# Side-chain changes in a minibinder against bacteriohemerythrin

The target was bacteriohemerythrin from Prolixibacteraceae.

Target sequence: MKDLNWKNQYSVGVFEIDAEHRIFLKTIKKIYHAFESEMDDEIIRLLLEELYKYADFHFTSEENVMLMNDYPDYKSHKKQHDELIQTLANTINFLDVKKINKEQLINFLVHWFKEHTASIDLKLGTYLKESKASHLLENY

Starting binder: MEELYKRIEELLDEIEELSKELGEEEFFWIYRQNYKGLRQKAKDDEEEVKNFLKFLEGVVERQKEEIAQ

Predicted complex (target, then binder):
Amino acid sequence: MKDLNWKNQYSVGVFEIDAEHRIFLKTIKKIYHAFESEMDDEIIRLLLEELYKYADFHFTSEENVMLMNDYPDYKSHKKQHDELIQTLANTINFLDVKKINKEQLINFLVHWFKEHTASIDLKLGTYLKESKASHLLENY
Amino acid sequence: MEELYKRIEELLDEIEELSKELGEEEFFWIYRQNYKGLRQKAKDDEEEVKNFLKFLEGVVERQKEEIAQ
């Protein structure tokens, strides 16, 4: 069974970012359960679209925080966001739900989440905590 | 269209090699999966094929930048 529960090691130390990451992971979990329950192809496609829309919102939110705080690695961080967004869009556009290897899709999503949070997002979280901007994030 | 597909396949081979160097082998699966879907659902749609090609060019560019530092 794939462990899709939140773990404290996923935290980047910024409340709003961590809250958004929890929802991202929960959305992946909903897709996993839909595959396991053999839900209709249309429901699975709608959940993937939900993940896409939530990812787009979350990345926009992070990118705005980066710009508001003059984050030096903004361009490289956004490039990773843009790549995942387009990957999800391609996946939804070309998906055959009945033929896709569901385990491989879930593995991709979980590995992307873990790698992105553990490296790039943690770096952002550290930058924000070391700057005076941390109090601004608590007010949002 | 055959020229575009051959170029996509060359890019996928390059991405696979770069993925091994970067330790991204588990991520590579999705690009081939999406190419397979493109061939099944949009093979006569030149704009979709060109868009996918351009996307893969961006993936290679990102991978090369990461290898370089």

All structures and changes in binding described here were predicted by computation, and none was confirmed by measurement.

## 1. Asn34Trp

The binder bearing Asn34Trp was predicted to stick far less well than the template, the best design so far and here the starting sequence. In binder helix 2, Asn34 had lain against target Asn90 and Thr91, hydrogen-bonding to the latter. Tryptophan instead met target Lys53, Tyr54 and Phe57 in a different pose, suggesting that the original polar site could not accommodate its bulk.

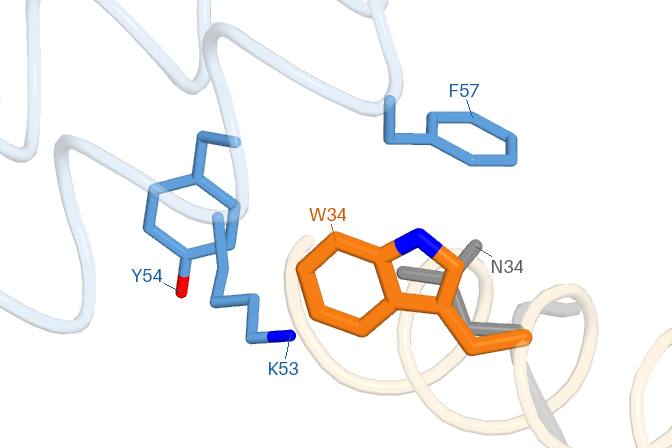
Asn34Trp near target Lys53, Tyr54 and Phe57, with the old binder overlaid on the new pose (old side chain gray, new orange, target residues blue). Throughout, dashed lines are the polar contacts of just the one model drawn; some don't hold up in repeat predictions, and the text doesn't count them.

## 2. Leu38Ala

In summary, Leu38Ala was a large predicted setback. Alanine still touched target Phe94 from helix 2, as leucine had, but binder contacts with target His111, Glu115 and Ile100 were lost elsewhere. A methyl group probably covered the aromatic ring too poorly to steady the helix.

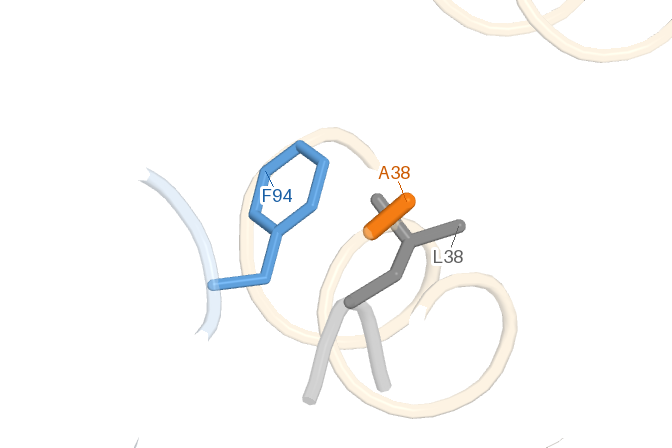
Leu38Ala beside target Phe94.

## 3. Phe27Gln + Tyr31Phe + Leu38Met + Glu65Leu

Computed against the template, this variant was negative for binding. Binder Phe27 had nestled among target Phe108, His111, Trp112 and Glu115, while Tyr31 hydrogen-bonded to target Glu83 and Glu65 paired with target Lys79. In a different pose, Gln27 met target Ile23, Phe31 grazed Glu50, Leu65 met Glu42 and Ile43, and Met38 had no stable partner. No single change could be blamed.

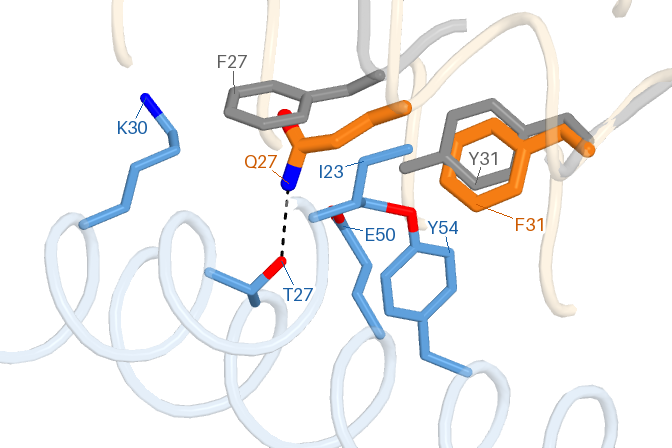
Phe27Gln and Tyr31Phe with target Ile23, Glu50 and Tyr54, the old binder overlaid on the new pose.

## 4. Glu26Arg + Trp29Phe + Glu61Ala + Glu65Val

Predicted binding fell after these changes. Arg26 lost glutamate's hydrogen bond to target His111. Phe29 touched target Gln104 and Phe108, whereas the larger tryptophan had spanned Ile100, Gln104 and Leu105. In helix 3, Ala61 gave up a marginal contact with target Lys79, and Val65 gave up the salt bridge. Any of these losses could have contributed.

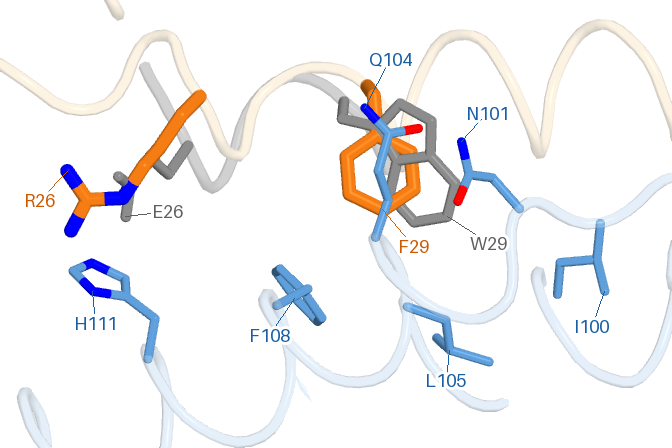
Trp29Phe and Glu26Arg with target Ile100, Gln104, Leu105, Phe108 and His111.

## 5. Glu65Ile

The binder bearing Glu65Ile was expected to hold the target much more weakly than the template. Isoleucine could not form the salt bridge to target Lys79 and only brushed target Ile43. The pose shifted, and binder Trp29 left target Ile100 and Leu105. The charge pair apparently helped to position the binder.

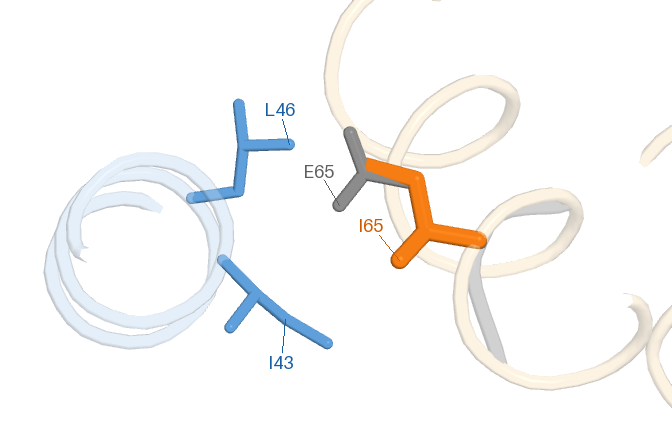
Glu65Ile near target Ile43 and Leu46, with the old binder overlaid on the new pose.

## 6. Phe55Ile

Phe55Ile amounted to a major setback in the predictions. From helix 3, the ring had covered target Glu83, Gln86 and Thr87, but isoleucine reached only Gln86. Binder Trp29 and Gln33 also lost touch with target Ile100. A broad, flat side chain seemed to suit this polar surface better than a branched one.

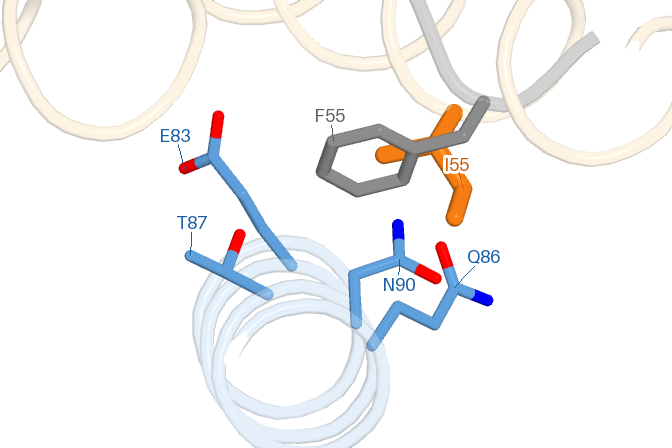
Phe55Ile with target Glu83, Gln86, Thr87 and Asn90.

## 7. Glu26Ala + Leu38Phe + Lys41Met + Val59Ile

The computed outcome for this variant was unfavorable to binding. Each new side chain kept a partner on the target: His111 for Ala26, Phe94 for Phe38 and Met41, and Glu83 for Ile59. However, the hydrogen bonds from binder Glu26 to target His111 and from binder Lys41 to the target Leu95 backbone disappeared. Nonpolar packing may not have compensated, although Lys41's proximity to the like-charged target Arg45 was also removed.

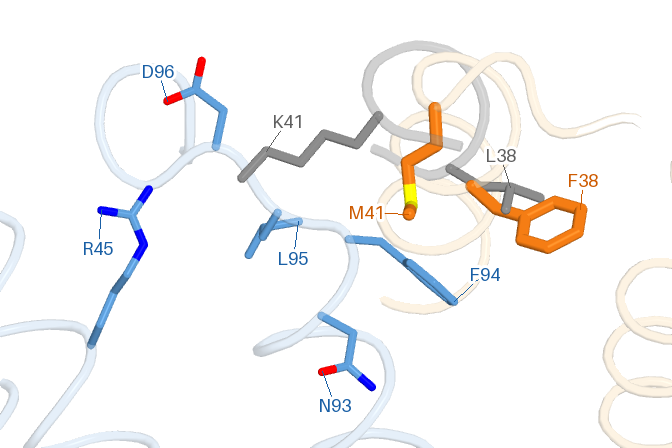
Lys41Met and Leu38Phe with target Arg45, Phe94 and Leu95.

## 8. Glu26Tyr + Arg62Gln + Glu65Ala + Glu66Asp

Modelled binding was reduced after these changes. Tyr26 rested against target His111 without the earlier hydrogen bond, and Asp66 lost a faint contact with target Gln80. Gln62 and Ala65 removed the salt bridges to target Glu83 and Lys79, respectively. Losing that charge complementarity was a plausible cause, though this variant did not isolate it.

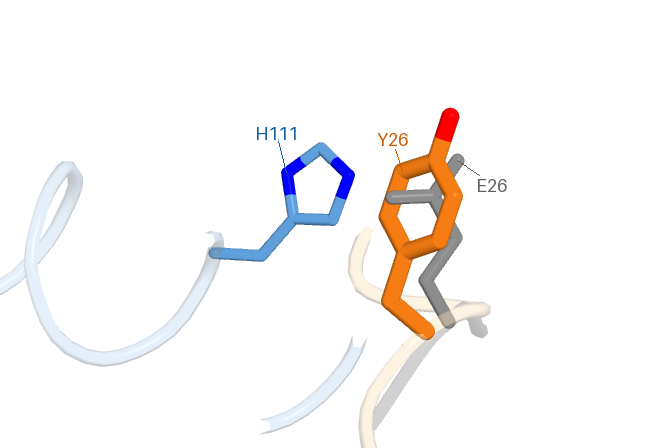
Glu26Tyr beside target His111.

## 9. Leu38Lys

The binder bearing Leu38Lys was predicted to adhere far more poorly than the template, and it could not be placed on the target with confidence. Leucine had offered target Phe94 a compact hydrophobic surface, for which a flexible, charged chain was presumably a poor substitute.

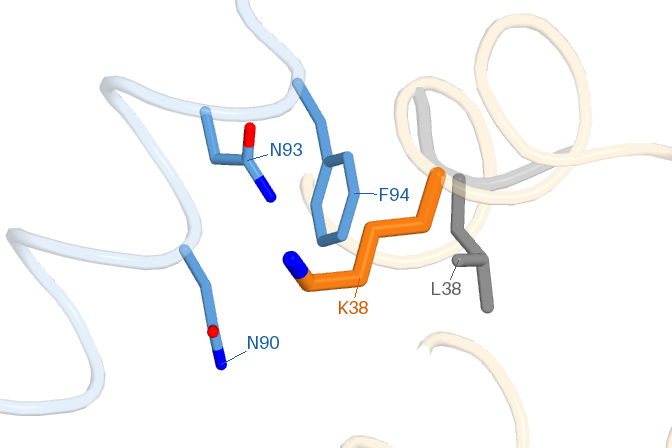
Leu38Lys laid onto the earlier pose, near target Asn90, Asn93 and Phe94.

## 10. Tyr31Trp

In summary, Tyr31Trp was a predicted improvement. Tyrosine in helix 2 had hydrogen-bonded to target Glu83. Tryptophan lay across both Glu83 and Thr87 and hydrogen-bonded to Thr87. Its larger ring, combining coverage with a polar group, apparently outweighed losses elsewhere, including the bond between binder Glu48 and target Asn93. This variant became the template.

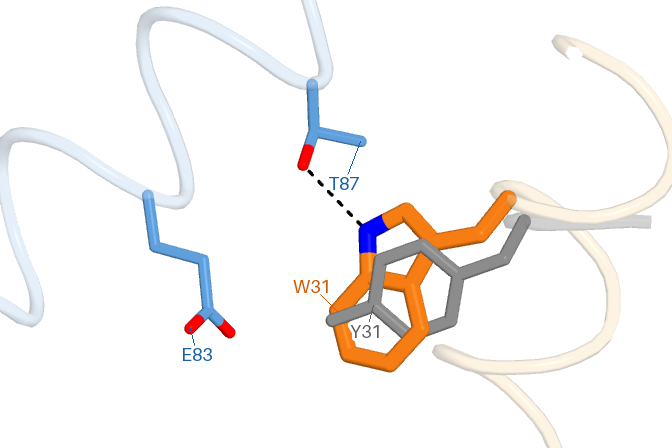
Tyr31Trp with target Glu83 and Thr87.

## 11. Trp29Arg

Computed against the new template, Trp29Arg was strongly negative for binding and gave no reliable pose. Tryptophan had covered target Ile100, Gln104 and Leu105, with a hydrogen bond to Gln104. Arginine can also donate hydrogen bonds, but its charge probably suited the two aliphatic residues badly.

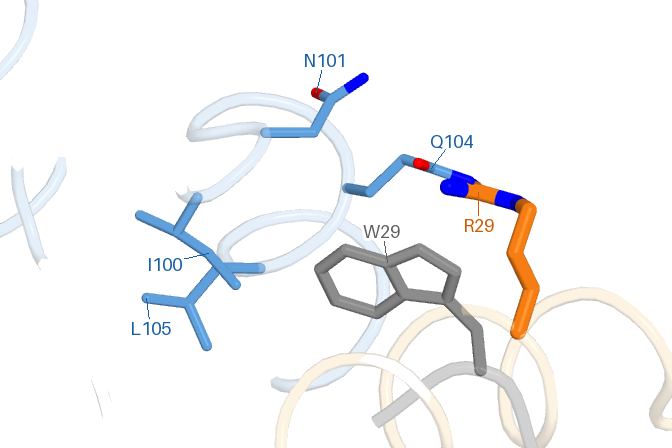
Trp29Arg laid onto the earlier pose, near target Ile100, Gln104 and Leu105.

## 12. Gly37Ala + Glu48Ile + Phe52Gln + Phe55Leu

Predicted binding dropped sharply after these changes, and the pose became uncertain. Binder Gly37 and Glu48 had only skirted target Phe94, whereas Phe52 had leaned on target Asn90 and Phe55 on Glu83 and Gln86. Removing those rings from helix 3 was a plausible cause, consistent with Phe55Ile but not separable from the other changes.

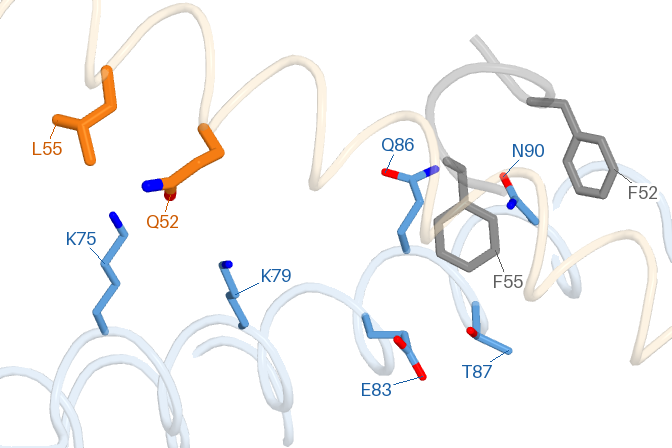
Phe55Leu and Phe52Gln laid onto the earlier pose, near target Glu83, Gln86, Thr87 and Asn90.

## 13. Phe27Ile + Lys41Phe + Phe55Lys + Glu61Gln

The binder bearing these changes was expected to stick much less well than the template, and no dependable pose emerged. It gave up the rings facing target Phe108, His111 and Trp112 (position 27) and Glu83 and Gln86 (position 55). It also lost the lysine that bonded to the target Leu95 backbone, and the acid bordering target Lys79. The individual effects remained unresolved.

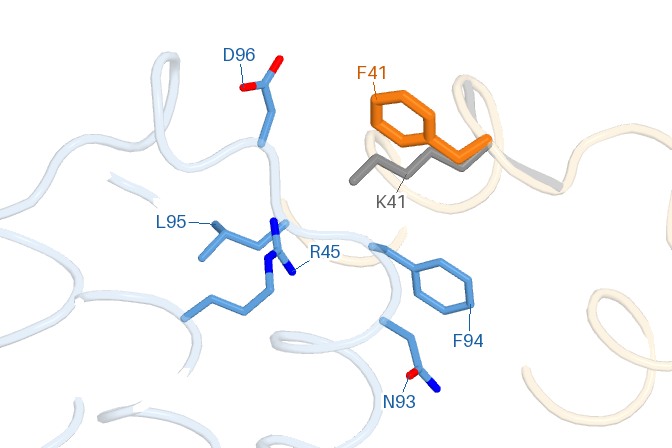
Lys41Phe laid onto the earlier pose, near target Arg45, Phe94 and Leu95.

## 14. Gly37Gln

Gly37Gln came out as a predicted setback. Glutamine in helix 2 pressed against target Phe94, which glycine had scarcely reached, and binder Glu48 regained its bond to target Asn93. Yet binder Glu26 and Lys41 lost their hydrogen bonds to target His111 and the Leu95 backbone. The added bulk may have nudged the helix.

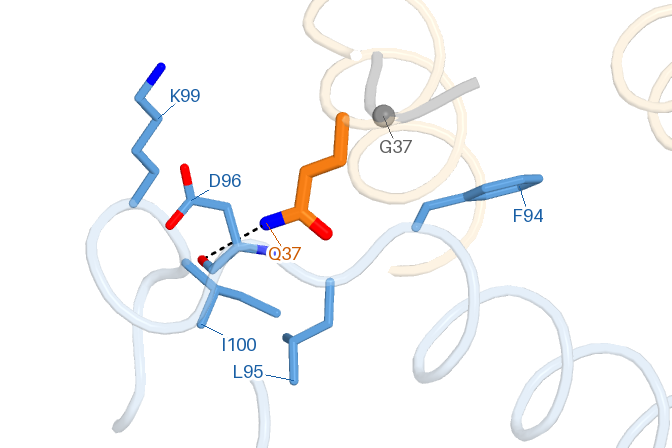
Gly37Gln with target Phe94, Leu95 and Ile100.

## 15. Gly23Ser + Gly37Ile + Glu48Ile + Val59Asn

The computed outcome for this variant was far below the template for binding. Ser23, in a binder loop, gained a backbone hydrogen bond to target His111. Both isoleucines settled against target Phe94, and Asn59 kept valine's contact with target Glu83. Binder Trp29, however, lost its hold on target Ile100, Gln104 and Leu105. Crowding near Phe94 may have dislodged it, though no change was individually implicated.

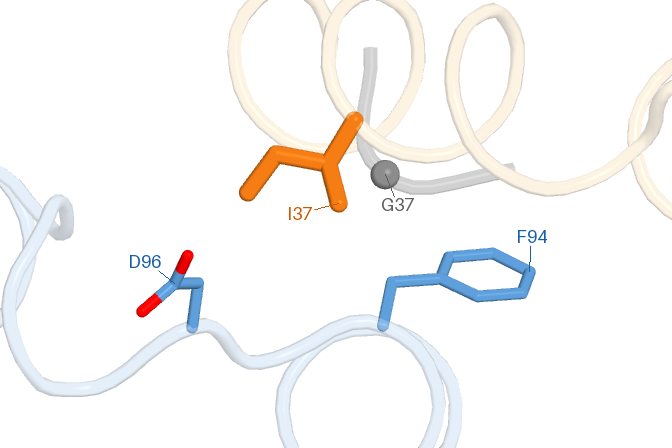
Gly37Ile with target Phe94 and Asp96.

## 16. Tyr5Phe + Glu26Pro + Phe27Glu + Phe52Tyr

Modelled binding improved after these changes. Near the start of helix 2, where proline is often tolerated, Pro26 lay against target Phe108 and His111, whereas glutamate had touched Asn107 and hydrogen-bonded to His111. Glu27 now bonded to His111, keeping phenylalanine's contact with target Phe108 but not Trp112. Tyr52 stayed on target Asn90, and position 5, in helix 1, still had no lasting target contact.

Binder Gly23 also gained a backbone hydrogen bond to His111, and binder Asn34 gained one to the target Thr87 backbone. Positions 26 and 27 seemed to have traded polar and nonpolar roles, but credit belonged to the whole set, which became the template.

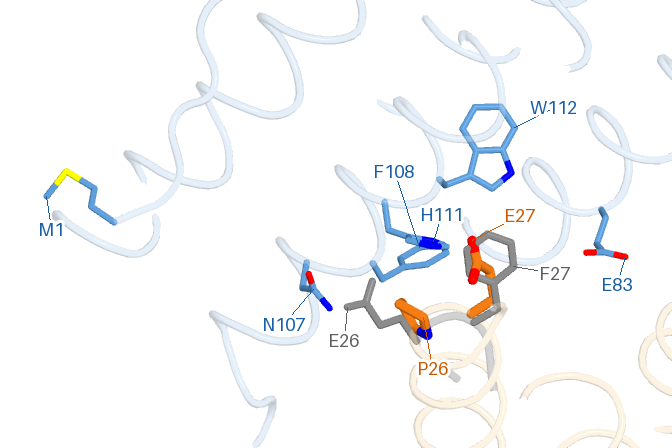
Glu26Pro and Phe27Glu with target Asn107, Phe108, His111 and Trp112.

## 17. Trp31Lys

The binder bearing Trp31Lys was predicted to stick far worse than the template and had no trustworthy pose. Lysine might in principle have paired with target Glu83, but it lacked the ring that had covered Glu83 and Thr87 and hydrogen-bonded to Thr87. Shape appeared to matter more here than opposite charge.

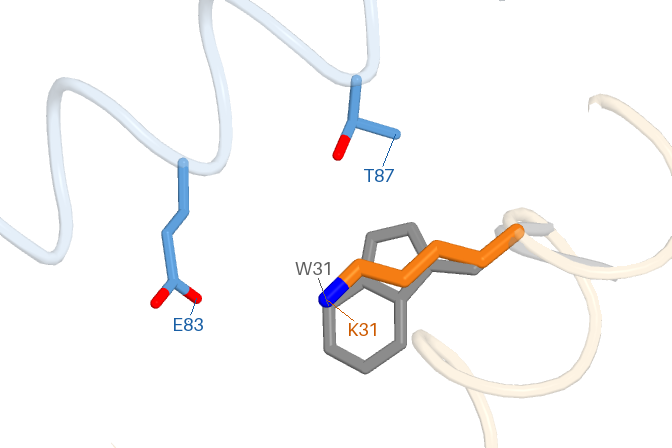
Trp31Lys with target Glu83 and Thr87.

## The final design

Variant 16 was the best overall, carrying Tyr31Trp together with Tyr5Phe + Glu26Pro + Phe27Glu + Phe52Tyr. Its interface was modelled with confidence, and its predicted binding far surpassed the starting design's.

Final binder: MEELFKRIEELLDEIEELSKELGEEPEFWIWRQNYKGLRQKAKDDEEEVKNYLKFLEGVVERQKEEIAQ

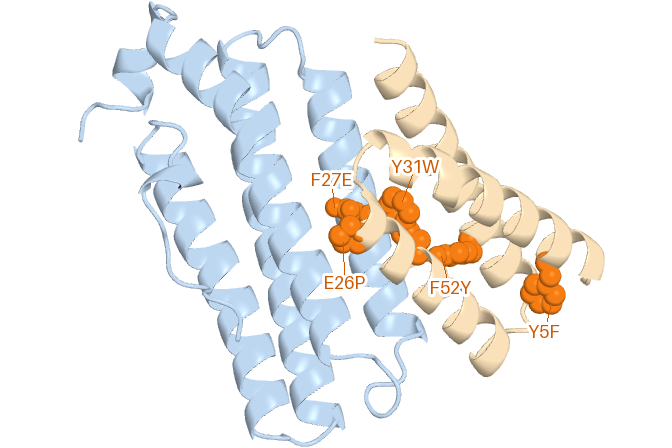
The final complex, with the target pale blue, the binder pale orange and side chains differing from the start as orange spheres.

## What this target wants from a binder

Along binder helix 2, the predictions favored tryptophan at 29 against target Ile100, Gln104 and Leu105, and tryptophan at 31 over target Glu83 and Thr87. They also favored a small hydrogen-bonding asparagine at 34 by target Thr91, with glycine at 37 and leucine at 38 beside target Phe94. Pro26 and Glu27 suited target Phe108 and His111, though only as part of a combined change.

Along helix 3, they favored an aromatic ring at 55 over target Glu83, Gln86 and Thr87, and an acid at 65 opposite target Lys79. Binder Arg62, paired with target Glu83, was retained but never tested alone.

They disfavored positive charge at 29, 31 or 38, added bulk at 34 or 37, smaller side chains at 38 or 55, and a nonpolar residue at 65. New local contacts often failed to help when established ones were lost elsewhere.